Student: The target is the BH2997 protein from Halalkalibacterium halodurans.

Target sequence: MDVSFVRDYINLVDHLSDALLLVDKTYEFIGMSAEEWGRLSSQEKRGYLQTMADDVIYALGAMQKVRVGESIISYEHQAQAIIVNSANDVAHVIRLK

Starting minibinder: SEEEKQELKKQILREVTKLILKARKLLNQGVPPEKAEEIVLKEFEEFIKKKKEEHEFDEEILEFVELMRERLKKQVGEEIIIYLAKKAAEEQ

The two are predicted to dock like this:
Amino acid sequence: MDVSFVRDYINLVDHLSDALLLVDKTYEFIGMSAEEWGRLSSQEKRGYLQTMADDVIYALGAMQKVRVGESIISYEHQAQAIIVNSANDVAHVIRLK
Amino acid sequence: SEEEKQELKKQILREVTKLILKARKLLNQGVPPEKAEEIVLKEFEEFIKKKKEEHEFDEEILEFVELMRERLKKQVGEEIIIYLAKKAAEEQ
Repeated sequence: MDVSFVRDYINLVDHLSDALLLVDKTYEFIGMSAEEWGRLSSQEKRGYLQTMADDVIYALGAMQKVRVGESIISYEHQAQAIIVNSANDVAHVIRLK
Repeated sequence: SEEEKQELKKQILREVTKLILKARKLLNQGVPPEKAEEIVLKEFEEFIKKKKEEHEFDEEILEFVELMRERLKKQVGEEIIIYLAKKAAEEQ
């Protein structure tokens, strides 16, 4: 069992969660209203975003793109990176290595 | 169409994420782990049954459903382990 692989994956999820924190309307992905989302603490929001990020990363093996809120998340094979493209225009690049 | 398949995959993924979060909520509300797991797995199958009535599932979609079913089972199991570890720590 390779502990370094598990640590790398946890870091990947954390990085994507950080990127998603900057994305508008991520809560729509899980069917939550803006009002419900606004009542959550920062820690609760982080927990939801981590779960969303984890599932998105898992699904990118079987989907080319995933829309979360106002972002589109994709895997760029040549760069070995997850790309977070948002309408607010800074592509966030998360390198797997 | 390819666009319709990607949209269906997105809907299935969203449902899995919602159900993982629901399992976490049920556990925190005191629902027994076996019951919380049963509830969310049953809801997943009901969701898939409804989607099969609305869409034609080809082999690609069926494979994706199996991938997501296994994902749901795995992640709910991890939620249960985390919950039980938290309870054990609180009881010390």

Every structure and every effect on binding here comes from computation rather than experiment.

Tell me whether E15L affects how the binder binds the target.

Tutor: It seems to: predicted binding weakens sharply. The binder's Glu15, in helix 1, has no lasting contact with the target, yet the leucine mutant cannot be placed reliably against it. The change trades a charge for a hydrophobic group, but the contacts don't explain the loss.

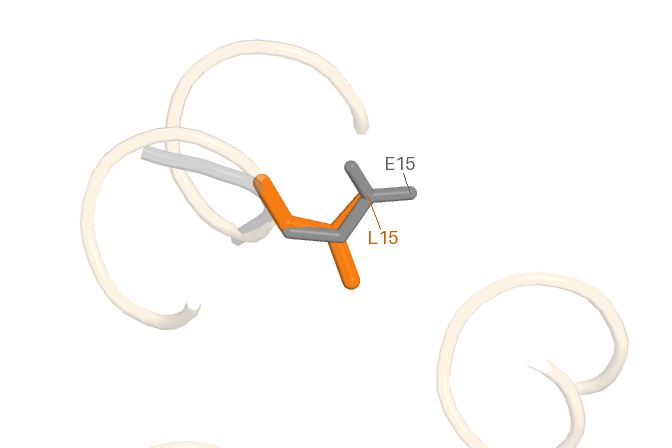
E15L is overlaid on the earlier design's pose, with the old side chain gray and the new one orange; target residues, otherwise blue, are too distant to appear. Dashes in these pictures mark polar contacts in a single prediction; the description keeps to bonds found in a majority of the models.

Student: Say whether E66K raises binding.

Tutor: It does in the prediction, and this mutant becomes the incumbent, the design that further changes build on. Neither glutamate nor lysine at this helix 3 position steadily touches the target. Reversing the charge might suit the target's acidic Asp54 and Asp55 at long range, but that is only an inference.

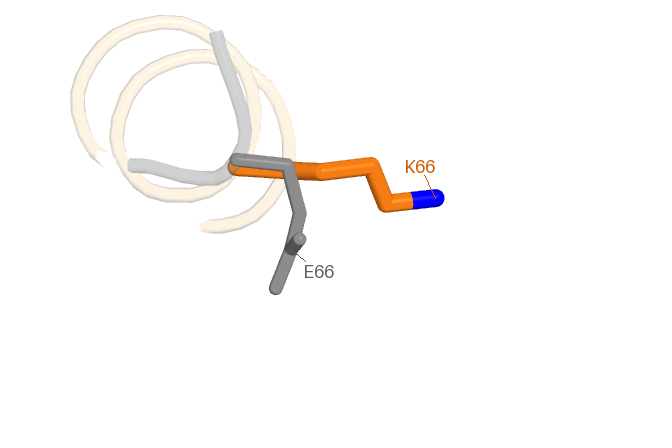
E66K is shown with no target residue near enough to draw.

Student: Relative to the incumbent, is the L67V mutant a tighter or a looser binder?

Tutor: Much looser, as modelled. The binder's Leu67, in helix 3, rests against the target's Tyr58, and with valine no dependable binding arrangement emerges. Valine is shorter and less suited to helices, so it may fail to reach the ring.

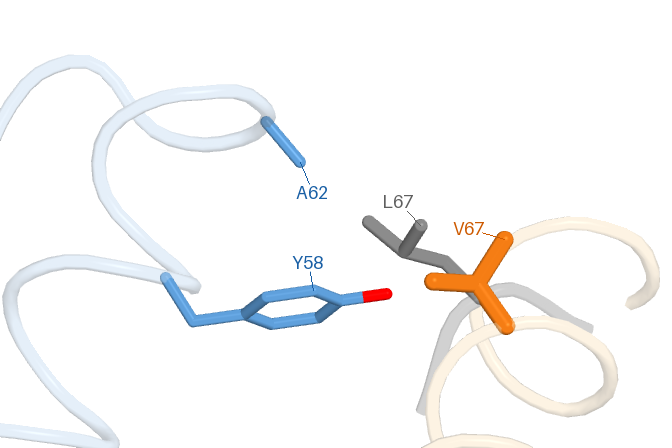
L67V is shown beside the target's Tyr58 and Ala62.

Student: Does L21F affect binding?

Tutor: It seems to: computed binding falls steeply. The binder's Leu21, in helix 1, nestles among the target's Ile30, Tyr48 and Thr51. The mutant's placement is uncertain, suggesting that a broad, rigid ring fits this patch poorly even though it is hydrophobic.

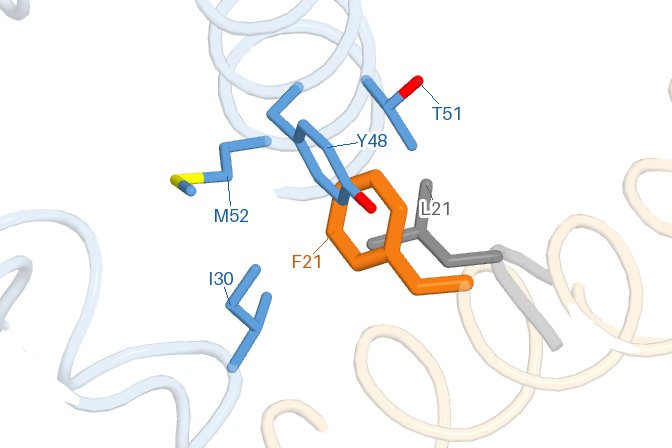
L21F is shown with the target's Ile30, Tyr48, Thr51 and Met52.

Student: Say whether R24H raises binding.

Tutor: It doesn't; it greatly lowers predicted binding. Arg24, in the binder's helix 1, hydrogen-bonds to the target's Thr51, whereas the mutant yields no trustworthy complex. Histidine can form hydrogen bonds too, but probably lacks the reach.

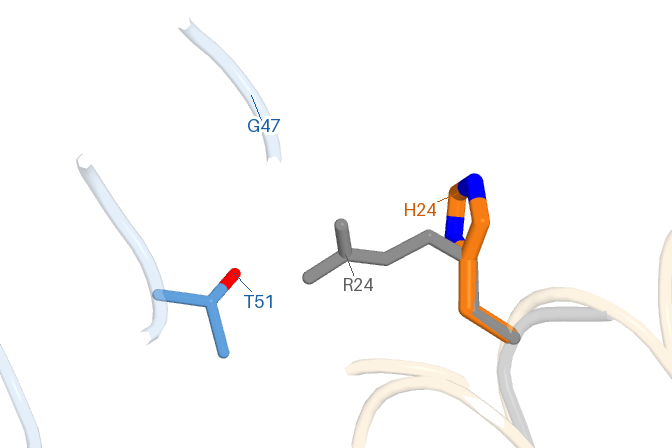
R24H is overlaid on the earlier pose, near the target's Gly47 and Thr51.

Student: Next to the incumbent, is K9F tighter or looser?

Tutor: Far looser, by prediction, with no clear way of docking. The binder's Lys9, in helix 1, lies against the target's Met63 and hydrogen-bonds to the backbone of its Ala62. Phenylalanine offers nonpolar surface but no side-chain donor, which may be the trouble.

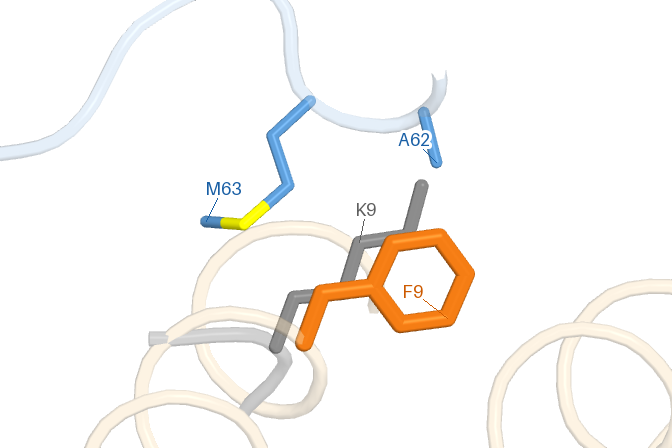
K9F is shown with the target's Ala62 and Met63.

Student: Tell me whether K18E affects binding.

Tutor: It seems to: modelled binding is much weaker, and the binder's position becomes uncertain. Its Lys18, in helix 1, leans on the target's Ile30. Glutamate has a shorter hydrocarbon stretch for such packing, and its negative charge may be unwelcome on a target face that includes Glu28.

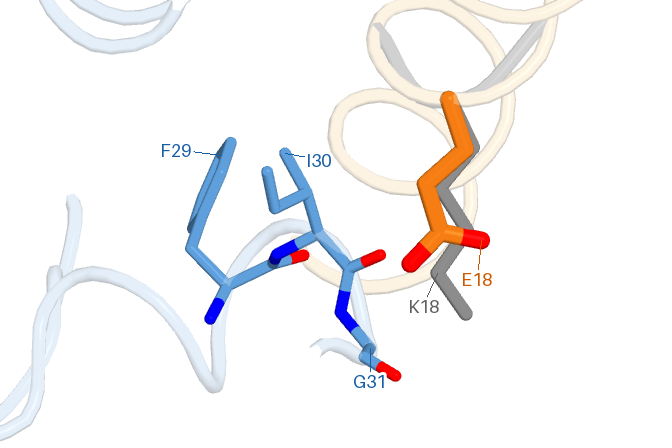
K18E is overlaid on the earlier pose, beside the target's Phe29, Ile30 and Gly31.

Student: Does F64Y raise binding?

Tutor: It doesn't; predicted binding drops heavily. Phe64, in the binder's helix 3, covers the target's Ala62 and Met63. Tyrosine adds only a hydroxyl, yet no reliable complex results. That group may be crowded, or lose its water without finding a partner among these nonpolar side chains.

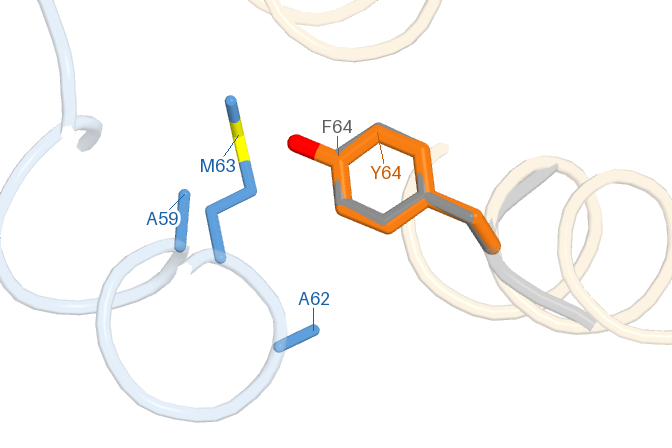
F64Y is overlaid on the earlier pose, with the target's Ala59, Ala62 and Met63.

Student: Is the V16K mutant tighter or looser than the incumbent?

Tutor: Looser, as computed. The binder's Val16, in helix 1, only grazes the target's Asp55. Lysine forms a salt bridge with that aspartate, and the binder's Gln75 gains a hydrogen bond to it, but the binder's Leu13 loses contact with the target's Val56. The new polar contacts may not repay the lost packing and the cost of stripping water from a charge.

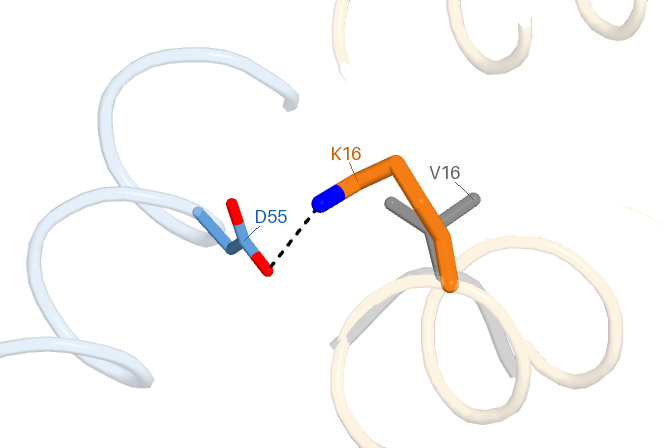
V16K is shown next to the target's Asp55.

Student: Tell me whether L67D affects binding.

Tutor: It seems to: expected binding weakens severely, and the mutant has no well-defined place on the target. Aspartate puts a short, charged group where the binder's Leu67 meets the target's Tyr58. Taken with valine, this suggests the position needs leucine's hydrophobic reach, its preference for helices, or both.

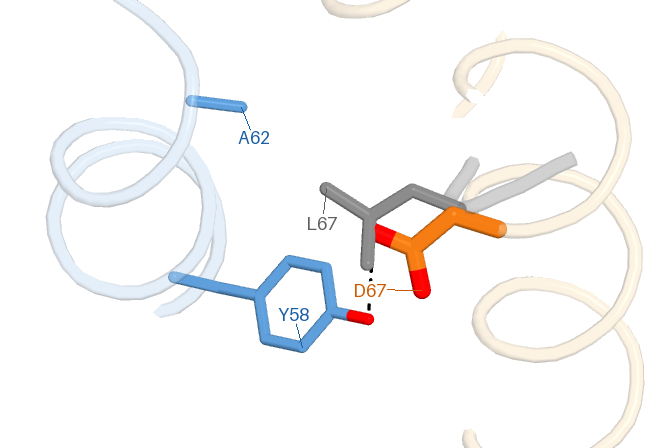
L67D is shown with the target's Tyr58 and Ala62.

Student: Say whether T17Y raises binding.

Tutor: It doesn't; it lowers predicted binding a great deal. The binder's Thr17, in helix 1, fits against the target's Phe29, Ile30 and Met52 while hydrogen-bonding to its Asp55. Tyrosine gives no convincing bound structure. It keeps a hydroxyl, but at the end of a ring probably too large for this enclosed spot.

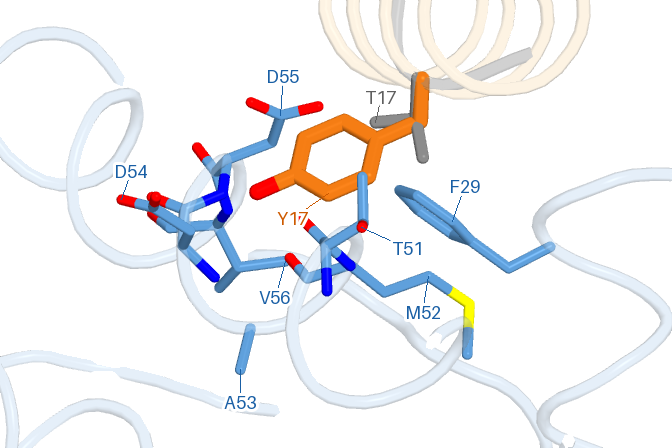
T17Y is overlaid on the earlier pose, among target residues including Phe29, Thr51, Met52 and Asp55.

Student: Relative to the incumbent, is R14S tighter or looser?

Tutor: Much tighter, by prediction, so it joins E66K in the incumbent. The binder's Arg14, in helix 1, hydrogen-bonds to the target's backbone at Glu28 and Phe29 and presses against Phe29. Serine gives up the Glu28 bond but keeps both kinds of contact with Phe29, and the binder's Lys10 now settles against that residue too. A small side chain may let the helix seat better, without the cost of immobilizing a flexible arginine.

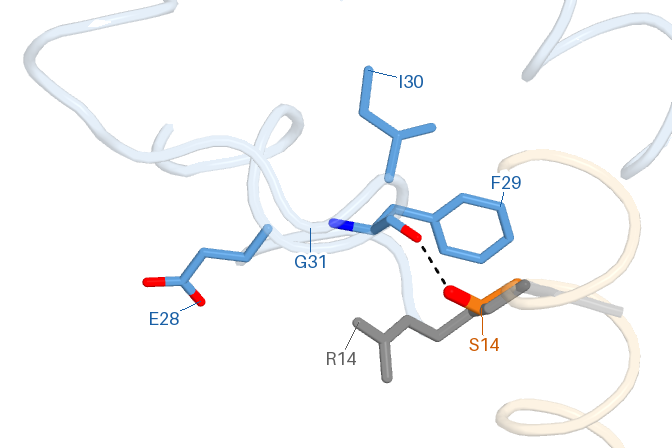
R14S is shown with the target's Glu28, Phe29, Ile30 and Gly31.

Student: Does R71N affect binding?

Tutor: It seems to: computed binding weakens. Arg71, in the binder's helix 3, forms salt bridges with the target's Asp54 and Asp55, hydrogen-bonds to the Asp54 backbone and lies against Tyr58. Asparagine still touches Tyr58 and hydrogen-bonds to Asp55, but is neutral. Elsewhere, the binder's Val16 and Thr17 gain contacts with the target's Asp55, and the binder's Ile20 with the target's Thr51, apparently too little to replace the charge pairing.

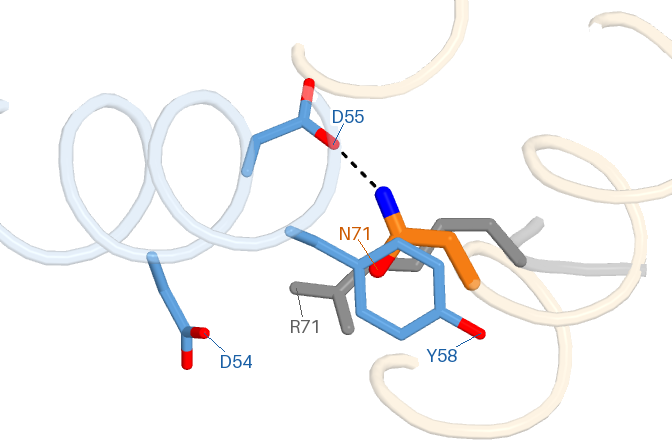
R71N is shown with the target's Asp54, Asp55 and Tyr58.

Student: Say whether K10N raises binding.

Tutor: It does, by a large predicted margin, and the incumbent becomes K10N/R14S/E66K. In the binder's helix 1, Lys10 touches the target's Phe29; asparagine instead meets the target's Met63 and Arg67 and hydrogen-bonds to the Arg67 backbone. The binder's Gln6 also gains packing and a hydrogen bond to the backbone at the target's Lys65, while the binder's Thr17 leaves the target's Ile30. Amides pair well with exposed backbone, so these bonds plausibly fasten the helix to the target's loop and strand.

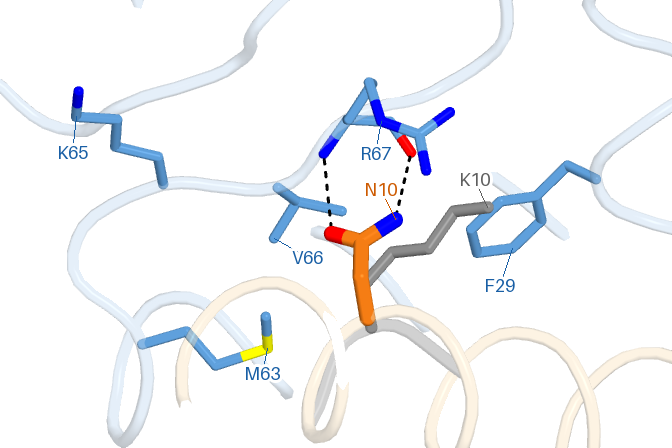
K10N is shown with the target's Phe29, Met63, Lys65, Val66 and Arg67.

Student: Against this incumbent, is R71V tighter or looser?

Tutor: Far looser, as modelled. Valine keeps contact with the target's Tyr58 but loses arginine's bonds to Asp54 and Asp55. The binder's Leu67 and Met68 also come off Tyr58. New packing of the binder's Leu13, Thr17 and Met68 against the target's Val56, Ile30 and Ala59, respectively, doesn't compensate. Both replacements of Arg71 suggest that this acidic patch favors a long, positive partner.

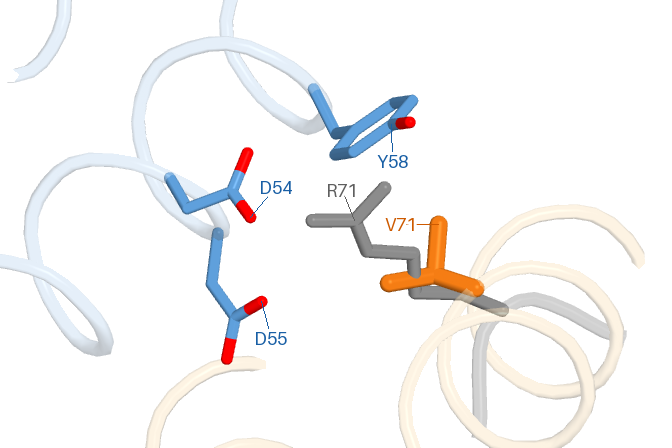
R71V is shown beside the target's Asp54, Asp55 and Tyr58.

Student: Tell me whether M68F affects binding.

Tutor: It doesn't appear to; predicted binding is about level, so the incumbent stays. The binder's Met68, in helix 3, touches the target's Tyr58, and phenylalanine reaches Ala59 as well. Meanwhile the binder's Lys9 loses its bond to the target's Ala62 backbone, and the binder's Asn10 and Thr17 lose packing against the target's Met63 and Thr51, respectively. The gain and losses may cancel.

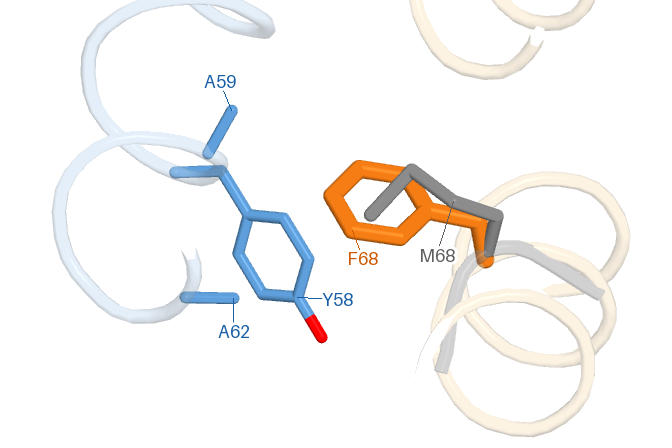
M68F is shown with the target's Tyr58, Ala59 and Ala62.

Student: Does E56D raise binding?

Tutor: It doesn't; computed binding is essentially flat, and the change isn't kept. The binder's Glu56 sits in a loop, and neither it nor aspartate steadily engages the target. Shortening the side chain while keeping its charge probably alters little there.

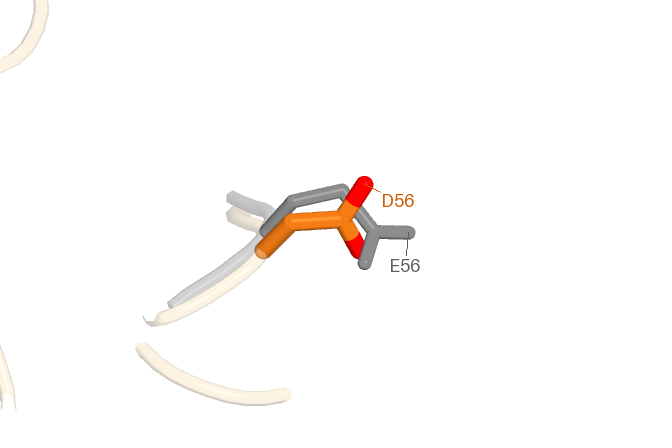
E56D is shown with no target residue close enough to appear.

Student: Which design comes out best overall?

Tutor: K10N/R14S/E66K, which is predicted to bind far better than the start and has a confidently modelled interface.

Final sequence: SEEEKQELKNQILSEVTKLILKARKLLNQGVPPEKAEEIVLKEFEEFIKKKKEEHEFDEEILEFVKLMRERLKKQVGEEIIIYLAKKAAEEQ

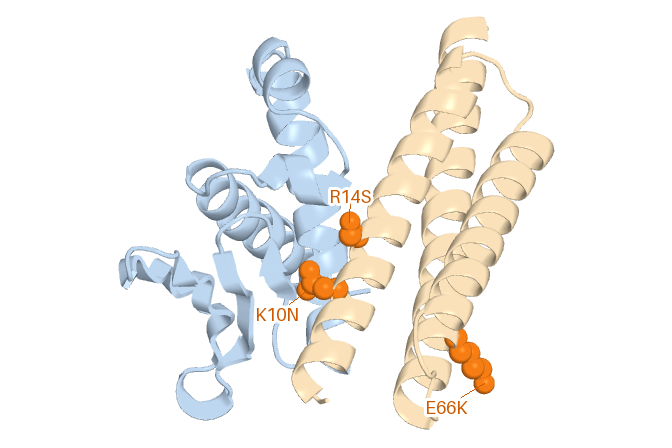
The whole final complex has the target in pale blue and the binder in pale orange, with side chains that differ from the start as orange spheres.

Student: What does this target want from a binder?

Tutor: Along the binder's helix 1, the predictions favor a closely fitted hydrophobic center: Leu13 against the target's Phe29, Ala59 and Val66, and Leu21 against its Ile30, Tyr48 and Thr51. Small hydroxyl-bearing residues suit the positions between, with Ser14 bonding to the target's Phe29 backbone and Thr17 to its Asp55.

Around that center they favor polar side chains of the right reach. The binder's Gln6, Lys9 and Asn10 bond to the target's backbone at Lys65, Ala62 and Arg67, respectively. The binder's Glu7 pairs with the target's Arg67, Lys18 rests on the target's Ile30, and Arg24 reaches the target's Thr51.

In helix 3 they favor nonpolar Phe64 over the target's Ala62 and Met63, Leu67 and either methionine or phenylalanine at 68 against its Tyr58, and positive Arg71 facing its Asp54 and Asp55. Lysine is preferred to glutamate at binder position 66, despite making no steady contact.

On the binder, the predictions argue against aromatic rings at 9, 17 and 21, arginine at 14, lysine at 10 or 16, glutamate at 18, tyrosine at 64, and shorter side chains at 24, 67 and 71. They also disfavor leucine at 15, so even a position without steady target contact is not automatically free to change.